# Side-chain changes in a minibinder against a Saganbacteria DUF721 protein

The target is a DUF721 domain-containing protein from Saganbacteria.

Target sequence: MTELLKNIFCDSKLLKCLNGVLLWEKVVNKKIAKHTQAVKILNKVLYVVADSSVWAQELNFLKREIIDKINKEANEILVKDIRFKVGGLD

Starting binder sequence: DPFGEISPRERRRLNEWQLRALGRFYEESVRAIERGSPAALRAAYEETRREWEREIRAAKSPAARRMLREHKGGLGELYRRSAELLRALQ

Predicted complex (target, then binder):
Amino acid sequence: MTELLKNIFCDSKLLKCLNGVLLWEKVVNKKIAKHTQAVKILNKVLYVVADSSVWAQELNFLKREIIDKINKEANEILVKDIRFKVGGLD
Amino acid sequence: DPFGEISPRERRRLNEWQLRALGRFYEESVRAIERGSPAALRAAYEETRREWEREIRAAKSPAARRMLREHKGGLGELYRRSAELLRALQ
């Protein structure tokens, strides 16, 4: 009974989008998290702000590994790509 | 623009708030369904919706208000599907 309700919530677009943003901080190391902020997921693309172009470039090279970690933690294909923008975190 | 008009810090705060509010709504929905009470389920939804409306009014930017209004629709969809489940179990 509660399993059916759990599936309704977990399968919702709203919760998938919100959980994906939180998973960024969970799957990257503390150094990466300090210089980045996940913003949202749209059409299975995770959008992340990095506080420097060096960080954005380095994370772009690592993004396949990060995607695999996010999807493993989510136990589903939640993210297919990550897009980076350089900007302020606050 | 996928990075939008909402600052990364405000987006993080709103995402965390939304996840906490949905967590409470989920917990109350479980209890309502275990009791077989459509009234309890509706009361849980209405309380969460009122909290959402307060957050929309408190939002710092038009973009934050638009996002919260859109996500309020997702909350309504969660309620509708949960109510359908409860009716099917009766």

All structures and effects on binding described here come from computation, not experiment.

## Ile33Phe and His71Asn

With Ile33Phe and His71Asn together, predicted affinity increases greatly. Binder position 33, in the first helix, lies against target Leu5 before and after, and position 71, in the third helix, stays against target Leu14. Binder Val30 loses its contact with target Thr2. The broad phenylalanine ring may cover Leu5 better than isoleucine does, but the contacts do not show which change is responsible. Both are carried forward, and this variant becomes the parent.

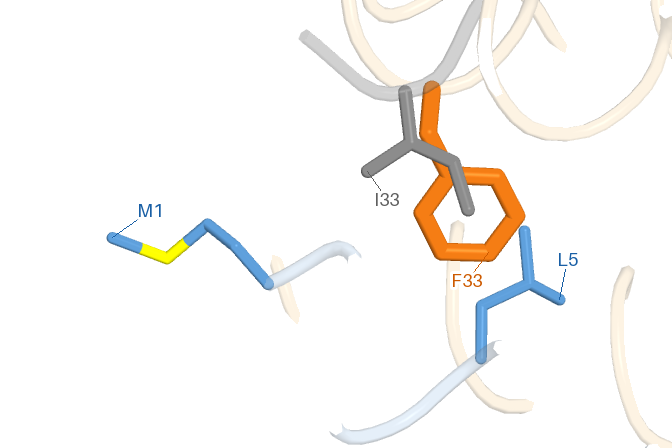
Ile33Phe near target Met1 and Leu5, with the old side chain in gray, the new one in orange and target residues in blue. In every panel, a dashed line is a polar contact in that particular model; the description keeps to bonds found in a majority of the models.

## Phe33Leu and Leu78Glu

The variant carrying Phe33Leu and Leu78Glu ranks far worse. In the parent, binder Phe33 rests on target Leu5, while Leu78, in the binder's third helix, meets target Ile8, Phe9 and Ser12. The variant yields no reliable model of the complex, so its contacts are unknown. Placing a carboxylate against a largely nonpolar patch is a plausible cause, although the smaller side chain at 33 may also contribute. The parent is retained.

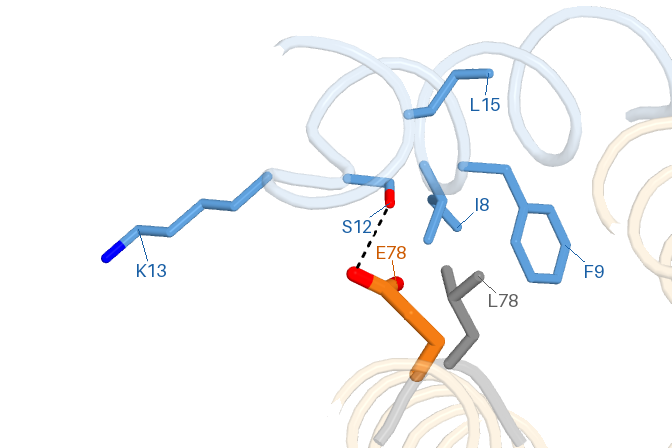
Leu78Glu with target Ile8, Phe9, Ser12, Lys13 and Leu15.

## Phe3Trp

Phe3Trp lowers predicted affinity. Phe3, in the binder's N-terminal loop, lies across the target's strands at Tyr47, Val48, Val49, Phe84 and Lys85. Tryptophan keeps these partners and also reaches target Val39 and Arg83, so lost contacts do not explain the result. The larger indole may simply fit this surface less comfortably. Phenylalanine stays.

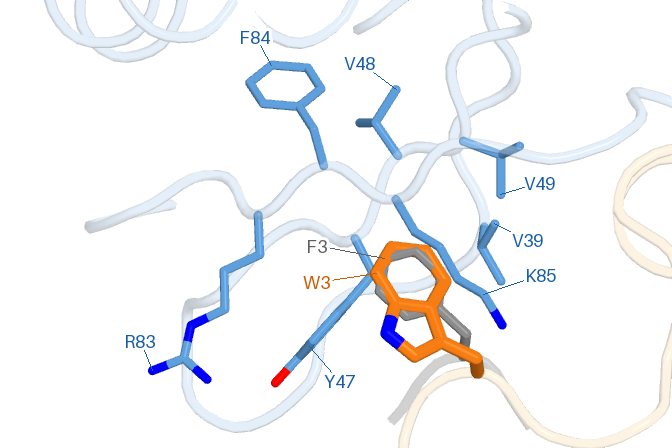
Phe3Trp with target Val39, Tyr47, Val48, Val49, Arg83, Phe84 and Lys85.

## Pro8Glu

The Pro8Glu variant is predicted to bind much more weakly. Pro8, at the start of the binder's first helix, sits against target Gln37, Val49 and Leu89. Glutamate leaves Val49 and only grazes the others. Binder Arg9 also loses contact with target Asp90, and binder Asn15 with target Leu18, although binder Arg11 is no longer close to the like-charged target Lys40. A compact, nonpolar ring probably seats this end of the helix better than a flexible, charged side chain. The change is discarded.

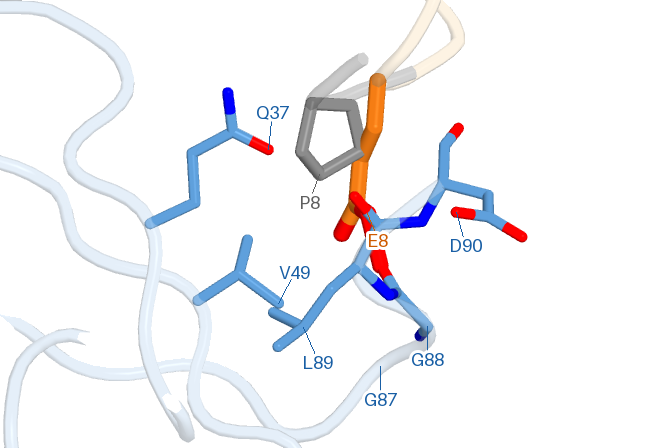
Pro8Glu with target Gln37, Val49 and the segment from Gly87 to Asp90.

## Arg11Gln

Predicted affinity is higher with Arg11Gln. Arg11, in the binder's first helix, touches target Val39 but brings its positive charge close to target Lys40. Neutral glutamine preserves the Val39 contact without that pairing, and a salt bridge appears between binder Asp1 and target Lys85. Relief of charge repulsion is the likely explanation, perhaps aided by the new bridge. This variant becomes the parent.

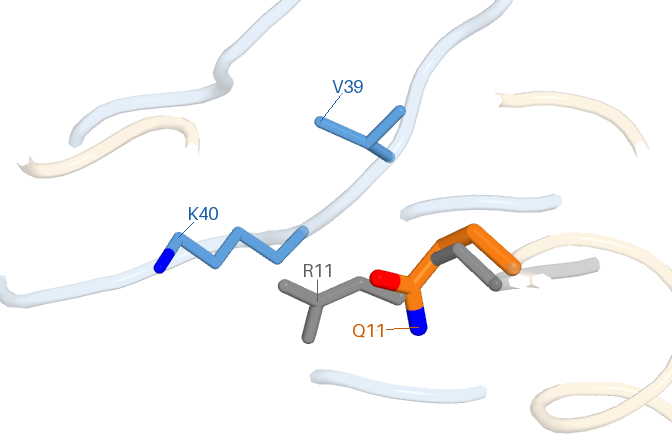
Arg11Gln beside target Val39 and Lys40.

## Arg9Met

Arg9Met leaves predicted affinity essentially unchanged. In the parent, Arg9 of the binder's first helix contacts target Asp90 and makes a backbone-to-backbone hydrogen bond with target Leu89. Methionine keeps the Asp90 contact but not the hydrogen bond. Neither that bond nor the positive charge appears important in this parent, which is retained.

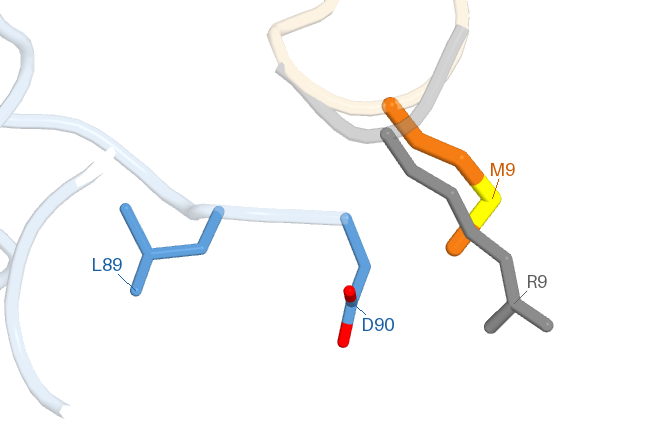
Arg9Met beside target Leu89 and Asp90.

## Arg9Ser and Ser29Gln

Combining Arg9Ser with Ser29Gln gives about the same ranking as the parent. Like methionine, serine at binder position 9 touches target Asp90 and lacks the backbone bond to target Leu89. Farther along the same helix, Gln29 lies against target Leu5 and Phe9, which Ser29 only brushes. Binder Pro8 gains a backbone hydrogen bond to target Gln37, while the bridge from binder Asp1 to target Lys85 disappears. These gains and losses may cancel, or each may be minor. Neither change is kept.

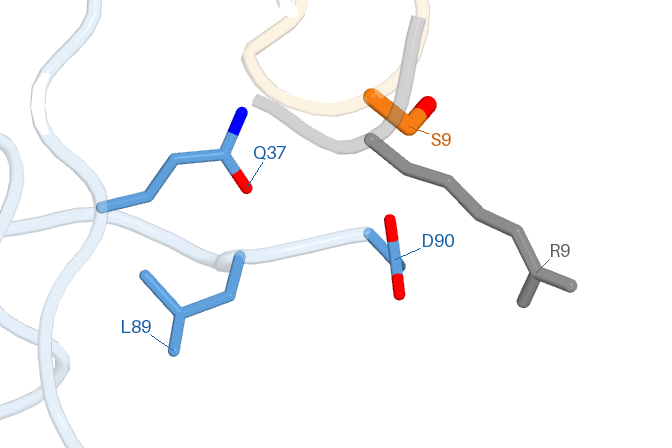
Arg9Ser with target Gln37, Leu89 and Asp90.

## Gln18Arg and Phe33Tyr

Together, Gln18Arg and Phe33Tyr are expected to hurt binding. Position 18, in the binder's first helix, contacts target Leu18 with either side chain. Tyr33 stays on target Leu5 and extends to Met1. Binder Ser29 and Trp52 gain contacts with target Phe9 and Leu14, respectively, but binder Arg12 loses its salt bridge to target Glu25, and binder Leu85 comes away from target Leu5. These losses may account for the decline, as may the added charge or hydroxyl beside nonpolar residues. The two changes cannot be separated, and both are dropped.

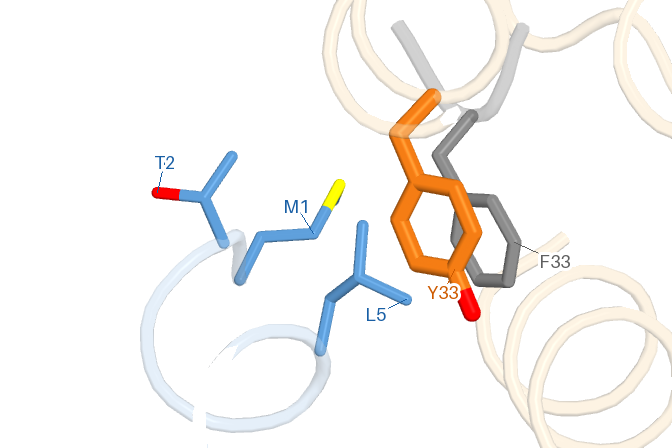
Phe33Tyr with target Met1, Thr2 and Leu5.

## Ser7Pro and Glu16Leu

The variant with Ser7Pro and Glu16Leu is predicted to bind more tightly. Binder Glu16, in the first helix, has no consistent target partner, whereas leucine reaches target Leu22 and adds a hydrophobic contact. Position 7, in the preceding loop, remains peripheral: serine skims target Asp90, and proline skims both Leu89 and Asp90.

Binder Arg9 also rearranges, leaving target Asp90 to form hydrogen bonds with target Gln37 and the backbone of target Lys34 and Thr36. The bridge from binder Asp1 to target Lys85 is lost. The leucine contact, a stiffer loop and the Arg9 bonds could each contribute. Both changes enter the new parent.

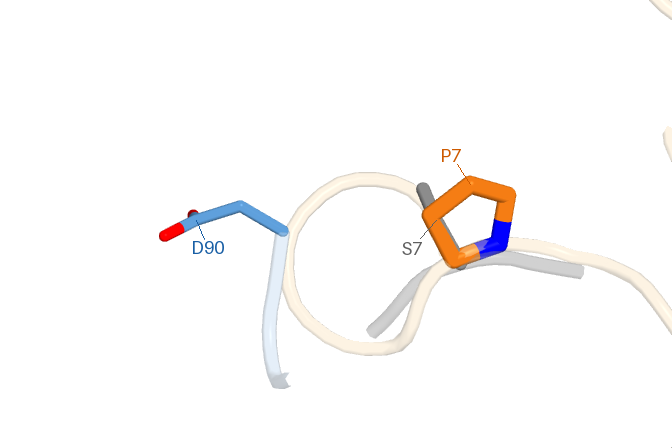
Ser7Pro near target Asp90.

## Arg12His and Ser29Ala

Predicted affinity holds roughly steady with Arg12His and Ser29Ala, both in the binder's first helix. Arg12 forms a salt bridge with target Glu25 and rests against target Gln37. Histidine gives up the bridge but stays on Gln37 and hydrogen-bonds to it. Position 29 remains marginal, with serine brushing target Leu5 and Phe9 and alanine only Leu5. The salt bridge therefore seems replaceable, at least when another polar contact forms. The parent is unchanged.

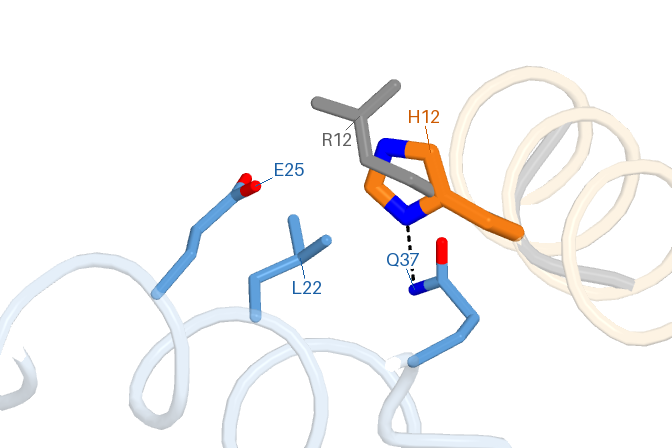
Arg12His with target Leu22, Glu25 and Gln37.

## Asn71Phe

With Asn71Phe, predicted affinity decreases. Binder Asn71 touches target Leu14, and phenylalanine reaches both Leu14 and Leu18. However, binder Gln18 loses its contact with target Leu18, and binder Leu78 its contact with target Ser12. The ring may crowd neighboring side chains out of place, offsetting the benefit of pairing an aromatic group with leucines. Asparagine stays.

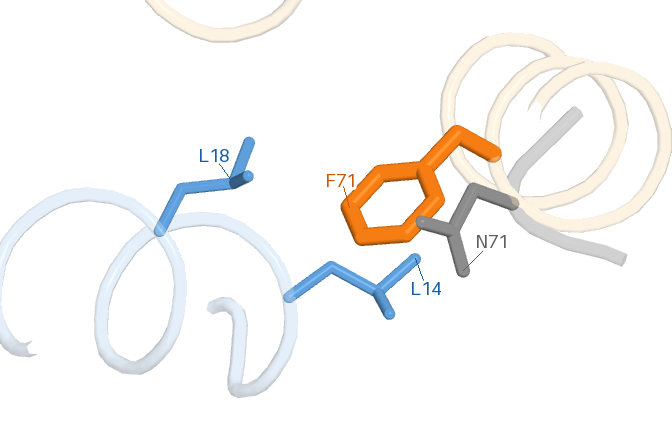
Asn71Phe beside target Leu14 and Leu18.

## Asn15Ser and Leu22Tyr

Predicted affinity is far lower with Asn15Ser and Leu22Tyr, both in the binder's first helix. Asn15 lies against target Leu18 and hydrogen-bonds to the backbone of target Val39. The shorter serine loses that bond and makes only glancing contact with target Leu18 and Val21. Binder Tyr22 keeps leucine's partners, target Leu14 and Leu15, but brings them a bulkier ring and a hydroxyl. Binder Leu19 also loses contact with target Asn19. The missing bond, a poor tyrosine fit or both could be responsible, and neither change is kept.

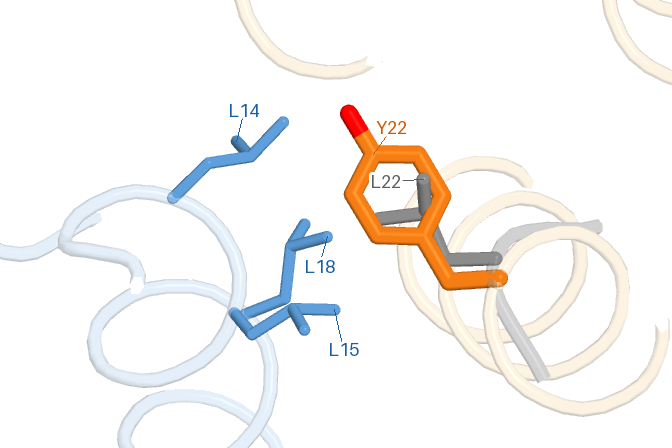
Leu22Tyr with target Leu14, Leu15 and Leu18.

## Leu22Ile

Leu22Ile alone ranks about level with the parent. Isoleucine at binder position 22 maintains the contacts with target Leu14 and Leu15 and also reaches target Phe9. This hydrophobic patch appears to accept either branching pattern in an aliphatic side chain of this size. Leucine is retained.

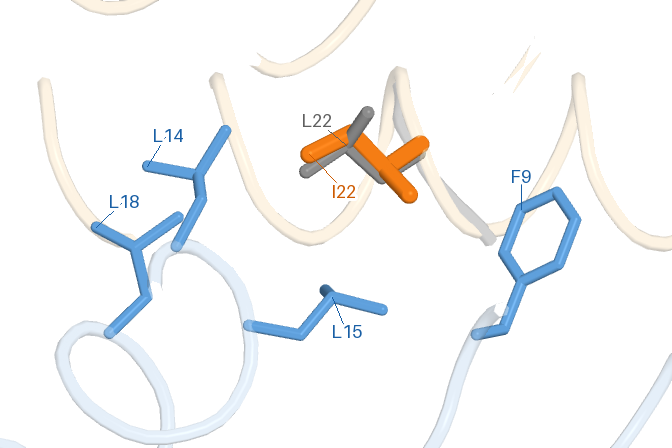
Leu22Ile with target Phe9, Leu14, Leu15 and Leu18.

## Val30Leu and Leu89Ser

Val30Leu paired with Leu89Ser has little effect on predicted affinity. In the binder's first helix, Leu30 settles against target Thr2 and Leu5, which valine only just reaches. At the end of the third helix, Ser89 still touches target Met1, as leucine does, and binder Phe33 gains a Met1 contact too. This edge of the interface may be tolerant, or added bulk at one position may offset its removal at the other. The parent stands.

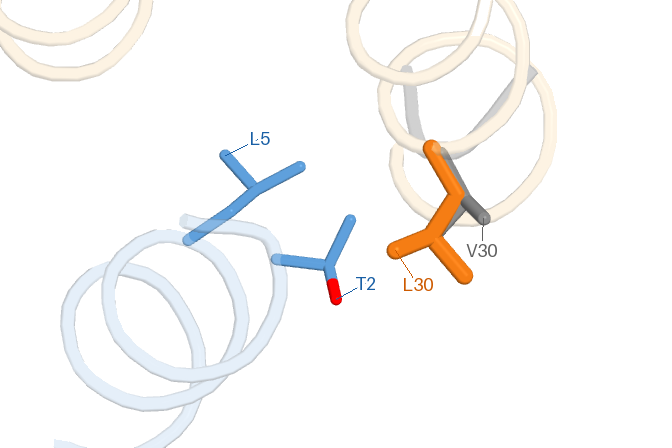
Val30Leu beside target Thr2 and Leu5.

## Leu19Gln and Tyr26Val

The variant with Leu19Gln and Tyr26Val, both in the binder's first helix, is predicted to bind about as tightly as the parent. Binder Leu19 contacts target Leu18, Asn19 and Leu22. Glutamine leaves Leu18, keeps Leu22 and hydrogen-bonds to Asn19. Binder Tyr26 spans target Leu5, Lys6 and Phe9, whereas valine reaches only Phe9. Binder Ser29 gains contact with target Phe9, and binder Leu78 loses target Ile8. The new hydrogen bond may compensate for reduced packing, or the lost contacts may matter little. Neither change is adopted.

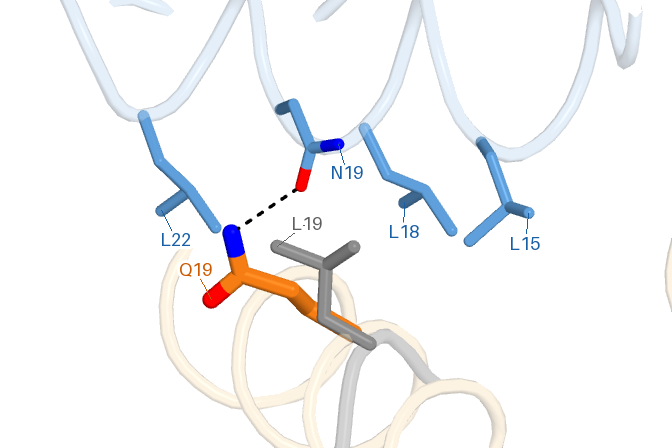
Leu19Gln with target Leu15, Leu18, Asn19 and Leu22.

## Asn15Leu and Phe33Glu

The combination of Asn15Leu and Phe33Glu ranks worse. Leucine at binder position 15 extends from target Leu18 to Val21 and Leu22 but cannot reproduce asparagine's hydrogen bond to the target Val39 backbone. Binder Gln11 bonds to that backbone instead. Binder Glu33 leaves target Leu5 for Met1, while binder Val30 closes in on target Thr2 and Leu5. Replacing the aromatic cover on Leu5 with a charge is a plausible cost, as is losing Asn15, but neither is tested alone. The parent is retained.

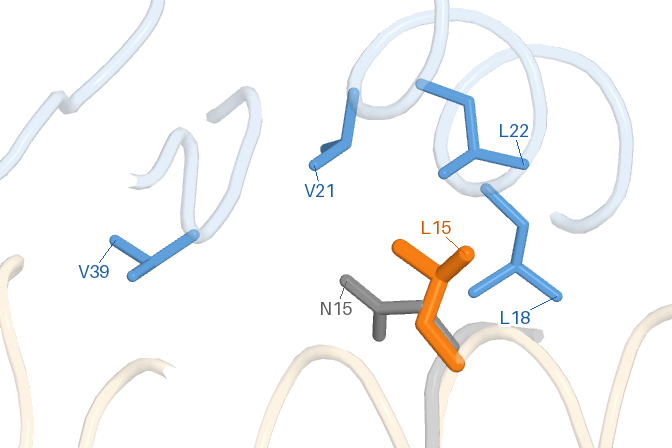
Asn15Leu with target Leu18, Val21, Leu22 and Val39.

## Final design

The best design is the variant that introduces Ser7Pro and Glu16Leu, which also inherits Arg11Gln, Ile33Phe and His71Asn. It ranks far better than the starting binder, and its interface is modelled with confidence.

Final binder sequence: DPFGEIPPREQRRLNLWQLRALGRFYEESVRAFERGSPAALRAAYEETRREWEREIRAAKSPAARRMLRENKGGLGELYRRSAELLRALQ

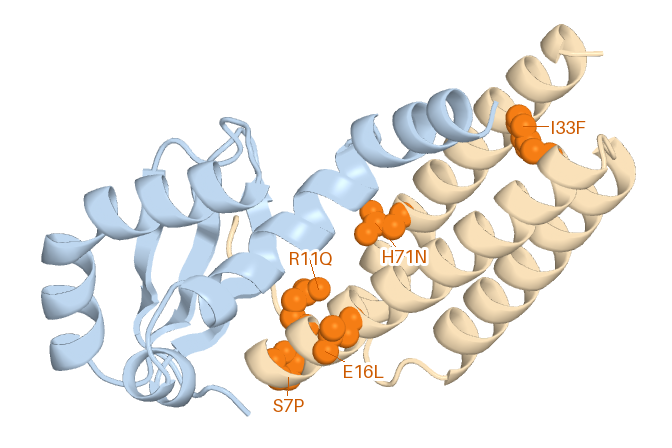
The final complex, with the target in pale blue, the binder in pale orange and side chains that differ from the start as orange spheres.

## What the predictions favor

On the target's strands, the predictions favor phenylalanine over tryptophan at binder position 3, against target Tyr47, Val49 and Phe84, and proline over glutamate at binder position 8, against target Gln37, Val49 and Leu89. Binder position 11 does better with neutral glutamine than with a positive charge beside target Lys40. These preferences each rest on a single change.

Along the target's helices, the favored surface is mostly hydrophobic: binder Leu16 on target Leu22, leucine or isoleucine at binder position 22 on target Leu14 and Leu15, binder Phe33 on target Leu5, and binder Leu78 on target Ile8 and Phe9. Binder Asn15 adds a hydrogen bond to the target Val39 backbone. Every variant that replaces Asn15, Phe33 or Leu78 ranks worse, although the evidence for these residues and for Leu16 comes from paired changes. At binder position 71, the small, polar asparagine is preferred to phenylalanine.

Binder positions 9, 12, 19, 26, 29, 30 and 89 appear more tolerant in the combinations tried, though Arg9 is varied only before its side chain gains its hydrogen bonds. The features to avoid are like charges in proximity, acidic side chains on nonpolar patches and larger rings where a smaller residue already fits, since extra contacts alone do not reliably raise predicted affinity.